# Fitting an antibody Fv to a polar surface on a DNA starvation/stationary phase protection protein

The site on this Gracilibacteria DNA starvation/stationary phase protection protein posed an awkward chemical problem. Its helices and loop mixed acids, bases and exposed backbone with a few nonpolar patches, and a binder covering polar groups has to make up for the water it displaces. All structures and changes in binding described here were computed, not measured.

Target sequence: MMNEETKNLSTSALNHLLAAFTVTAQNARFCHWNVVGPVFEDNHEMFEDLYTFLAESIDEIAERVRALQEFPMSKLADYLTETSLQEYSLPMTAPQMQGAVLKDLEHISDEMHTFIKNTEDDHVTQDLIIGLKKEIEKKAWMFRAMLGK

Starting Fv: VH: DVQLQESGPSLVKPSQTLSLTCSVTGDSININTWSWIRKFPGNRLEYMGYVSNDGSLNYNPSLKSRISITRDTSKNQYYLDLNSVTTEDTATYYCANLQYGYWGQGTLVTVSA VL: DIVLTQSPATLSVTPGNSVSLSCRASQSVSYKLHWYQQKSHESPRLLIKYAYIQHSGIPSRFSGSGSGTDFTLSINSVETEDFGMYFCQQGFGGSVTFGGGTKLEIK

Modelled complex:
């Protein structure tokens, strides 16, 4: 049986990721809609792939919160307050969009490092976060490569 | 790598306006929130204000009558103007992105006659 | 304004021992409390964000806890490079304030 502190640590981590993924997904949509320039097709697809992955991941995170018998954070305003990530605004060039997304993914991955430690007594939540961190780092690598890094 | 660099005068006379520039490289100032913080002699930190990615402003209420923060996104710079300074405004001034923990080196500004 | 009170003002410790630094808010700031280190002649360095989330590159001996009004920064097995000033900062509801600091010094 999971004690209250372990459940609270898991729920807190999951809600923070829910907020971060939701804001990042919308920022990826922003980039998908607004990107221009010589690599338009590649960028357009890369941003779509990202927000599609994040949408699926958001559902998995929220459902894990429900499985812990807690209620997931569900208001857009609460997501913006919870996460340190911020919505993008024009003007932005394609490299700026790529760089901003890369930086946000790296930030989320660093936060997930702490969450993996903090959920060590909830193996199911920990495993979910580990799997998501792997995919986040793979996405970051793809954006980094697109920037020539 | 994101770098912030403060620039401006190191000496300002009382009653004048203190004007500083923060030059940002490695990130765009139309992304995230960018702040001004000062440290007084005696190691007290004071938040002064920020400009958000969409240009929205937030000022410390104690400074609201004297402070102005502006930006020039084409130069990737944001600015601090502090009006009607006194010797009590002598401090090290930092530009910062508090969200990501980026800070400039700081610039000491002395207010004296 | 939300006032952050840090205690003690000065904390003397022998390297190798563990310490806890306190930050108390005059009203609830939920989890929006952050911890910074500032050594002489350096800019502030973010250690812990959102009460408990370790910032990138920060040694594991630094950890944070608390919510609402009472927050703690813990340093397990203090090292000589850890001496300096420590500040808490809140960002609740569009308000930004810093605590008065705790000086961590060698005993």
């Amino acid at each position: 049986m999971m004690n209250e502190e372990t459940k609270n640590l898991s729920t807190s981590a999951l809600n923070h990721l829910l907020a971060a993924f939701t804001v990042t997904a919308q920022n990826a949509r922003f980039c998908h809609w607004n990107v221009v320039g010589p690599v338009f097709e590649d960028n357009h697809e890369m941003f779509e792939d990202l927000y599609t992955f994040l949408a699926e991941s958001i559902d998995e995170i929220a459902e894990r919160v429900r499985a812990l018998q807690e209620f997931p954070m569900s208001k857009l305003a609460d997501y913006l307050t919870e996460t340190s990530l911020q919505e993008y605004s024009l003007p932005m060039t394609a490299p700026q969009m790529q760089g901003a997304v890369l930086k946000d993914l790296e930030h989320i991955s660093d936060e997930m490092h702490t969450f993996i430690k903090n959920t060590e007594d909830d193996h199911v939540t920990q495993d979910l976060i580990i799997g998501l961190k792997k995919e986040i780092e793979k996405k970051a690598w793809m954006f980094r490569a697109m920037l020539g890094k | 790598d994101v770098q912030l660099q403060e620039s401006g005068p190191s000496l300002v006379k009382p009653s004048q306006t203190l004007s500083l520039t923060c030059s940002v490289t490695g990130d765009s100032i139309n992304i995230n929130t960018w702040s001004w913080i000062r440290k007084f002699p005696g190691n007290r930190l004071e938040y002064m204000g920020y400009v958000s990615n969409d240009g929205s402003l937030n000022y410390n209420p104690s400074l609201k009558s004297r402070i102005s923060i502006t930006r020039d996104t084409s130069k990737n710079q944001y600015y601090l103007d502090l009006n009607s300074v006194t010797t009590e405004d002598t401090a090290t001034y930092y530009c910062a992105n508090l969200q990501y923990g980026y800070w400039g080196q700081g610039t000491l500004v002395t207010v004296s006659a | 304004d939300i006032v952050l009170t840090q205690s003690p003002a000065t904390l003397s410790v022998t390297p190798g021992n563990s310490v806890s630094l306190s930050c108390r808010a005059s009203q609830s700031v939920s989890y929006k409390l952050h911890w910074y280190q500032q050594k002489s002649h350096e800019s502030p360095r973010l250690l812990i964000k959102y009460a408990y989330i370790q910032h990138s590159g920060i040694p594991s001996r630094f950890s944070g806890s608390g919510s609402g009004t009472d927050f703690t920064l813990s340093i397990n097995s203090v090292e000589t490079e850890d001496f300096g000033m420590y500040f808490c900062q809140q960002g609740f509801g569009g308000s930004v304030t810093f605590g008065g600091g705790t000086k961590l010094e060698i005993k």

Numbering runs sequentially along each chain, rather than by an antibody scheme. Binder residues carry VH or VL, and unprefixed residues belong to the target.

## 1. VH Y100W

In CDR-H3, VH Y100 lay against K103 and H107 and hydrogen-bonded to D104. With the starting Fv as the baseline, VH Y100W raised predicted affinity and became the working design. Tryptophan kept the packing but lost the hydrogen bond, so a broader ring was probably worth more here than the hydroxyl.

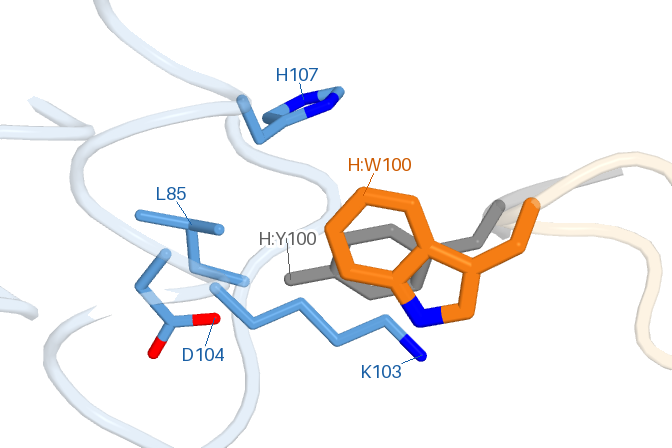
VH Y100W beside L85, K103, D104 and H107, with the old side chain gray, the new one orange and target residues blue. Only one of the repeated predictions is pictured each time, with dashes for its possible hydrogen bonds; the text goes by what most predictions agree on, which may be fewer bonds.

## 2. VH N32S

VH N32, in CDR-H1, only grazed Q86. Against the working design, the serine variant's predicted binding was judged worse, and it was dropped. No reliable pose emerged, and so faint a contact does not explain the loss.

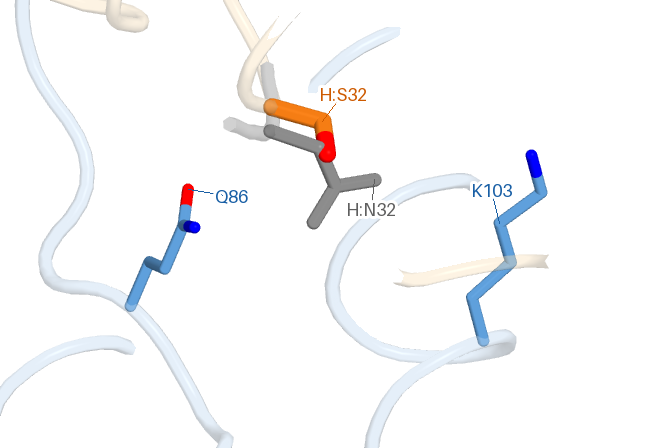
VH N32S near Q86 and K103.

## 3. VH I31T, T33P and S52A

VH I31 packed against M92 and Q96, while VH S52 in CDR-H2 brushed Q86. VH T33 hydrogen-bonded to Q86 through both backbone and side chain. With these mutations in place, the modelled target was engaged far worse, and the set was rejected. The pose was uncertain. Proline lacks both a backbone NH and a hydroxyl, making it a suspect, though it was never tested alone.

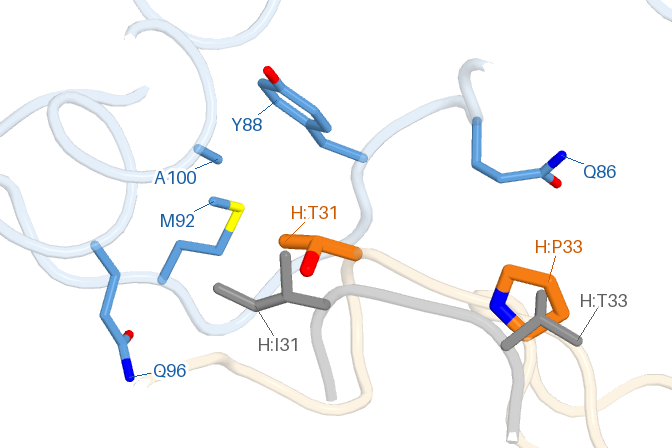
VH I31T and T33P with Q86, Y88, M92, Q96 and A100.

## 4. VH N30H and Q99R

VH N30 skimmed P91 and Q96, and VH Q99 rested on S84 and hydrogen-bonded to its backbone. Under this pair, predicted affinity went up, and both were kept. Histidine packed on P91 and bonded to its backbone, while arginine retained the S84 bond and reached L85. Fuller coverage of the target loop may have outweighed a lost salt bridge between VH D27 and K103.

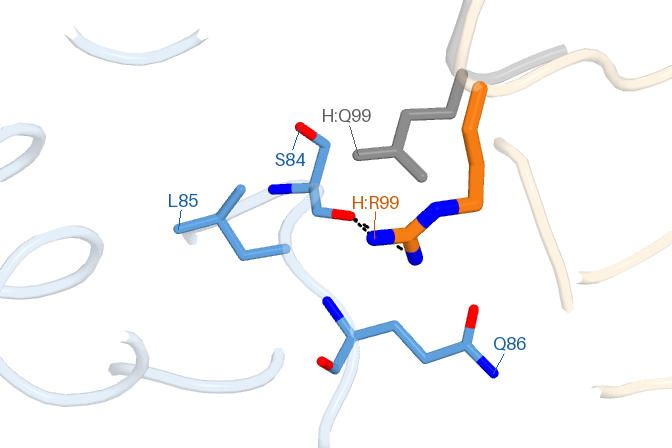
VH Q99R beside S84, L85 and Q86.

## 5. VL L33F

VL L33, in CDR-L1, had no lasting contact with the target. Relative to the working design, VL L33F raised predicted affinity and was carried forward. Phenylalanine made no steady contact either, so any benefit was presumably indirect, perhaps through support of the binding loops.

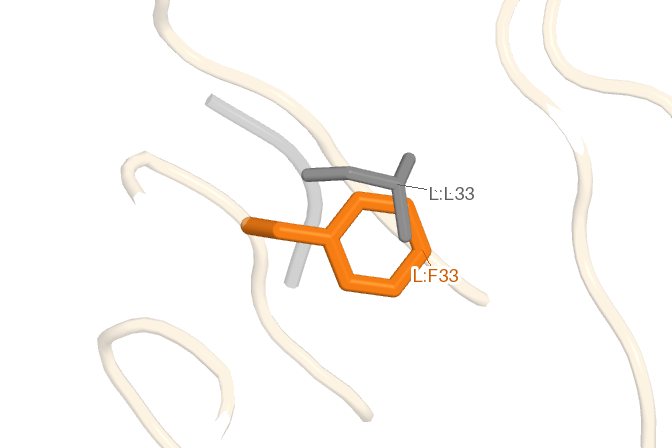
VL L33F, with no target residue close enough to be drawn.

## 6. VH I31L and N53F, VL Y52E

VH I31 sat on M92, VH N53 hydrogen-bonded to the E87 backbone, and VL Y52 in CDR-L2 leaned on T114. This variant's predicted binding was judged far worse, and it was discarded. The model gave no dependable pose. Phenylalanine cannot replace asparagine's hydrogen bond, but the other mutations may also have cost packing.

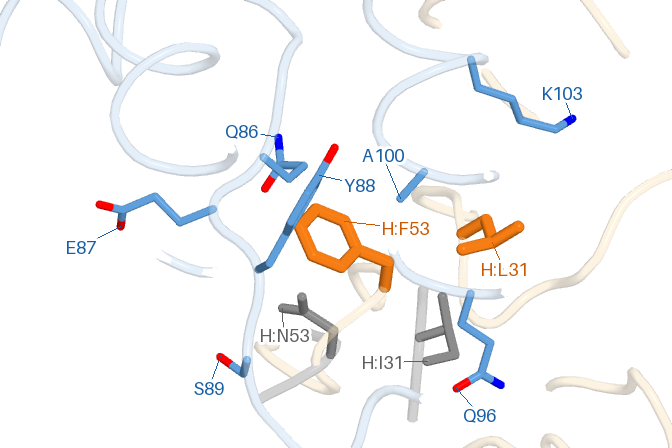
VH N53F and I31L with Q86, E87, Y88, S89 and Q96.

## 7. VH R99K, VL S30Y and Y52H

Here VH R99 formed a salt bridge with D104, VL S30 hydrogen-bonded to E82, and VL Y52 touched T114. With the substitutions in place, modelled engagement was far poorer, so none was kept. No trustworthy pose was found. Lysine preserves the charge but not arginine's flat hydrogen-bonding group, which is only one possible cause.

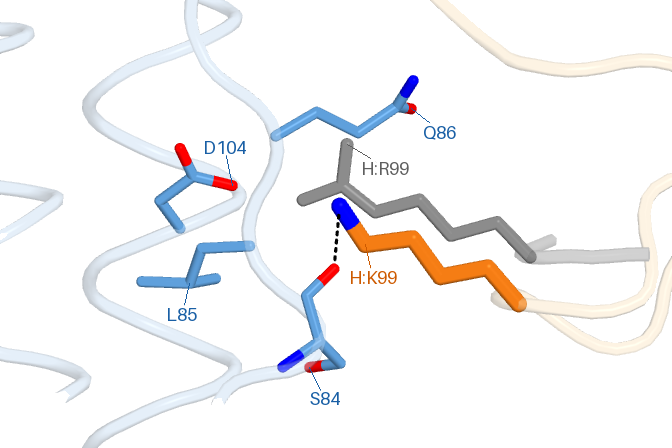
VH R99K near S84, L85, Q86 and D104.

## 8. VH S28L, N53Y and D54V

VH S28 and VH D54 lightly touched Q96 and S89, respectively, while VH N53 bonded to the E87 backbone. Under these mutations, predicted affinity fell sharply, and the working design stood. The complex could not be placed with confidence. As in variant 6, an aromatic ring had displaced VH N53, suggesting, without isolating, a need for its small amide.

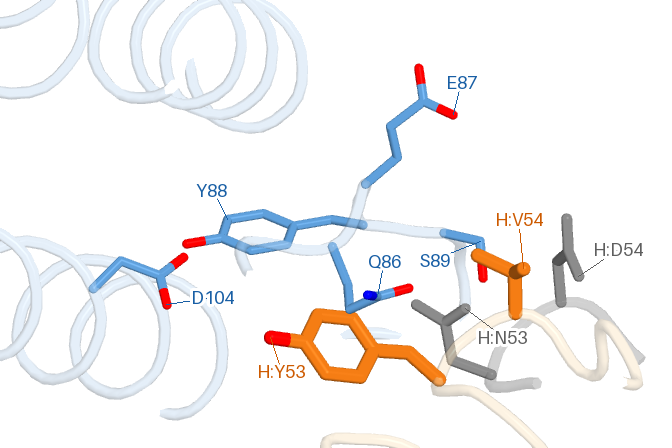
VH N53Y and D54V with Q86, E87, Y88 and S89.

## 9. VL Y31R and Y52R

VL Y31 covered H16 and F115, and VL Y52 lay on T114. Compared with the working design, the arginine pair greatly lowered predicted affinity and was dropped. VL R31 formed a salt bridge with E82, but VL R52 merely brushed L9 and N118. The VH R99 bridge to D104 and the VL K32 bond to the T83 backbone also disappeared. New charge pairing apparently could not repay these losses.

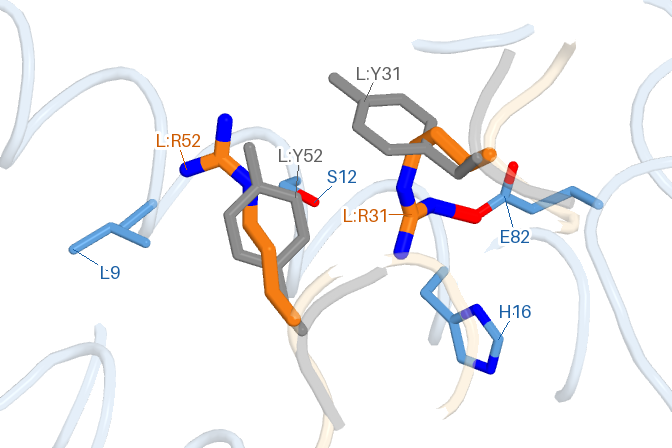
VL Y31R and Y52R with L9, S12, H16 and E82, the old binder overlaid on the new pose.

## 10. VH Y102E, VL I53Q

VH Y102 just reached K103, and VL I53 packed against D110 and E111. The variant's predicted binding was judged worse, and it was set aside. Glutamate found no steady partner, and glutamine kept only the D110 contact. Reduced packing on either chain could have been responsible.

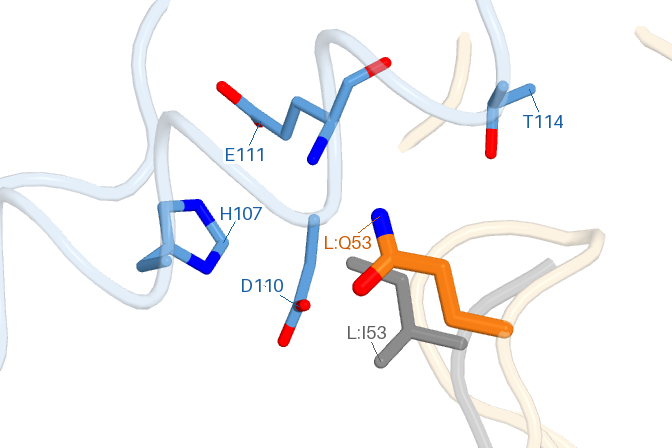
VL I53Q beside H107, D110, E111 and T114.

## 11. VH S28F and N32D, VL Y31H

VH S28 grazed Q96, VH N32 had no regular partner, and VL Y31 rested on H16 and F115. With all three replaced, the modelled target was engaged better, giving a new working design. VH F28 packed on Q96, VH D32 approached Q86 and K103, and VL H31 only skimmed S12 and E82. VH D27 regained its bridge to K103, while VH R99 lost its bridge to D104. The added packing plausibly helped, but the credit could not be divided.

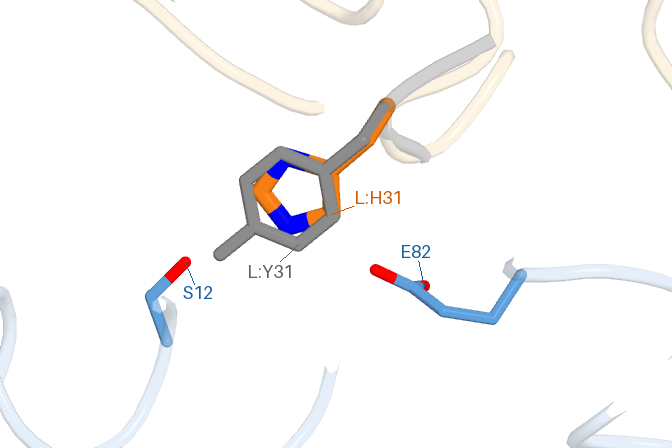
VL Y31H near S12 and E82, the old binder overlaid on the new pose.

## 12. VH R99Q

VH R99 now bonded to the S84 backbone and packed on Q86. Under the reversion to glutamine, predicted affinity went down, so arginine stayed. Glutamine kept the bond but packed on S84 instead, and VH H30 lost its packing on P91. A new bridge from VH D32 to K103 did not compensate. Arginine's reach along the loop probably mattered.

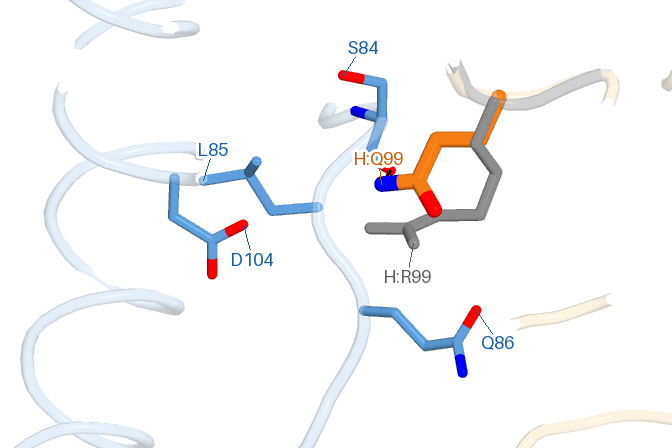
VH R99Q with S84, L85, Q86 and D104.

## 13. VL S56D

VL S56 made only glancing contact with D110. Against the working design, VL S56D left predicted affinity near baseline and was not adopted. It brought like charges close together, perhaps tolerably because water could screen them.

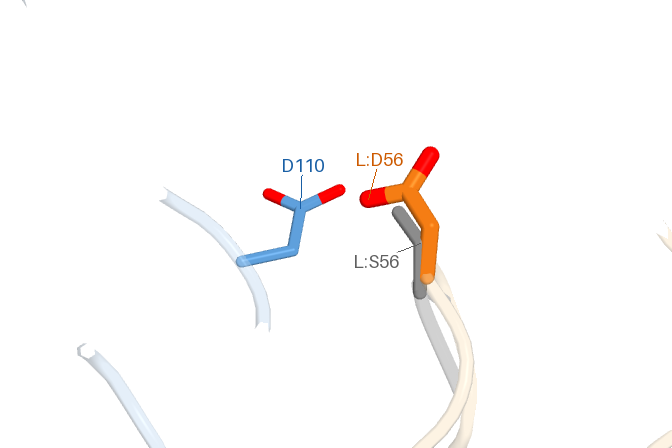
VL S56D next to D110.

## 14. VL I53K

VL I53 now nestled against H16, E111 and F115. The lysine variant's predicted binding was judged far worse, and isoleucine was retained. Lysine lay against D110 and H113 instead, and packing on Q86, K103 and T81 was lost elsewhere. Together with variant 10, this suggested that the spot suited a compact nonpolar side chain despite the neighboring acids.

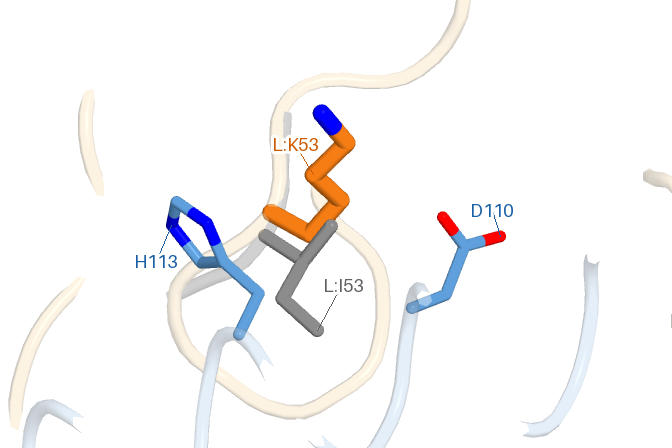
VL I53K with D110 and H113, the old binder overlaid on the new pose.

## 15. VH I29V, VL K32R and Y50L

VH I29 had no persistent target contact. VL K32 bonded to the T81 and T83 backbone and packed on T81 and E82, while VL Y50 lay on S84 and bonded to its backbone. With these mutations in place, modelled engagement improved, and all were kept. Arginine preserved the backbone bonds, leucine lightly touched H16, E82, S84 and E111, and valine made no steady contact. VH I31 gained packing on Q96, but the contacts did not clearly explain the improvement.

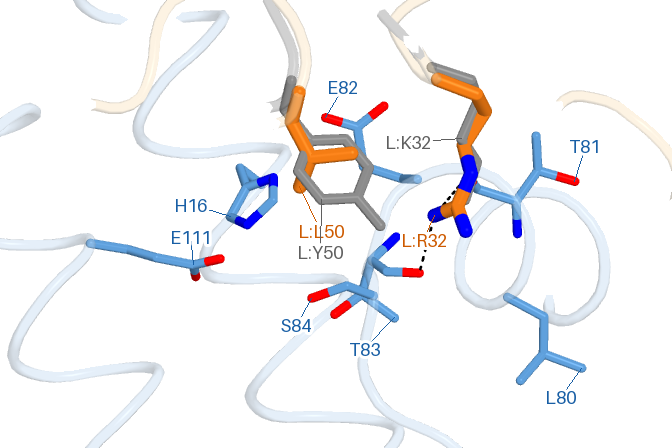
VL K32R and Y50L among H16, T81, E82, T83, S84 and E111.

## 16. VH G26W and R99Y, VL L50N

VH G26 brushed K103, VH R99 held S84, Q86 and D104, and VL L50 sat loosely among H16, E82, S84 and E111. Under this set, predicted affinity dropped steeply, and it was rejected. The pose shifted, and tryptophan found no lasting partner. Asparagine packed on H16 and bonded to the E82 backbone. Tyrosine packed on S84 and Q86 without arginine's hydrogen bond or salt bridge, a likely contributor alongside lost CDR-H1 contacts with P91 and Q96.

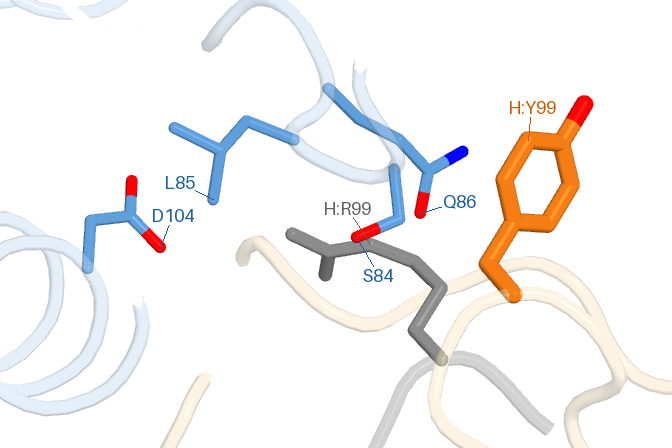
VH R99Y beside S84, L85, Q86 and D104.

## 17. VH R99Q, VL H31Y

VH R99 again held S84, Q86 and D104, while VL H31 grazed E82. With the working design as the baseline, restoring both starting residues greatly lowered predicted affinity, and neither was kept. Neither made steady contact, and CDR-L2 lost its packing on H16 and its bond to T114. Variant 12 suggested that removing arginine explained at least part of this.

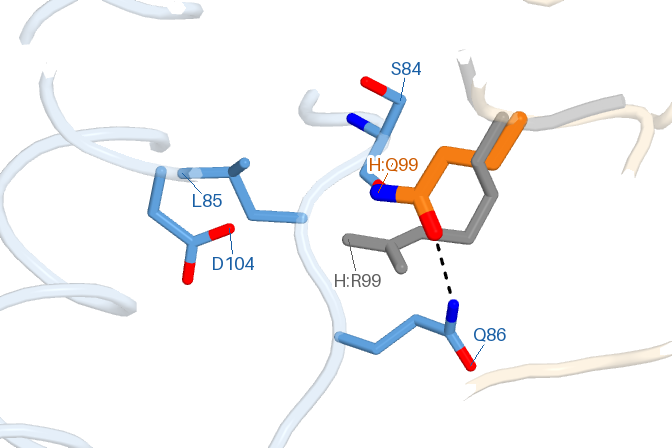
VH R99Q near S84, L85, Q86 and D104.

## What the predictions favored

The best design was variant 15, with a confidently modelled interface and far better predicted binding than the start. It carried VH S28F, I29V, N30H, N32D, Q99R and Y100W, plus VL Y31H, K32R, L33F and Y50L.

Final Fv: VH: DVQLQESGPSLVKPSQTLSLTCSVTGDFVHIDTWSWIRKFPGNRLEYMGYVSNDGSLNYNPSLKSRISITRDTSKNQYYLDLNSVTTEDTATYYCANLRWGYWGQGTLVTVSA VL: DIVLTQSPATLSVTPGNSVSLSCRASQSVSHRFHWYQQKSHESPRLLIKLAYIQHSGIPSRFSGSGSGTDFTLSINSVETEDFGMYFCQQGFGGSVTFGGGTKLEIK

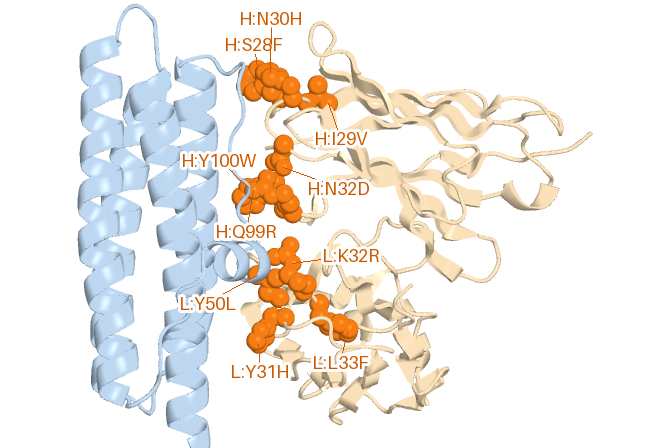
The final complex, with the target pale blue, the binder pale orange and side chains that differ from the start as orange spheres.

Along the target's T81 to E87 stretch, the predictions favored hydrogen-bonding side chains: VL R32, VH T33, VH N53 and especially VH R99, which could also pair with D104. On K103 and H107 they favored the broad ring of VH W100, flanked by the acidic VH D27 and by VL K49. Rings and nonpolar bulk at VH F28, H30 and I31 covered P91, M92 and Q96, while VL Y52 and I53 covered the patch around F115. Away from the target, phenylalanine was preferred at VL 33.

The best-supported things to avoid were glutamine at VH 99, serine at VH 32 and lysine at VL 53. Proline at VH 33, aromatics at VH 53 and replacements for VL Y52 also looked unfavorable, though they were tested only in combinations. Overall, the predictions favored preserving loop hydrogen bonds and close packing over adding charge simply because an opposite charge lay nearby.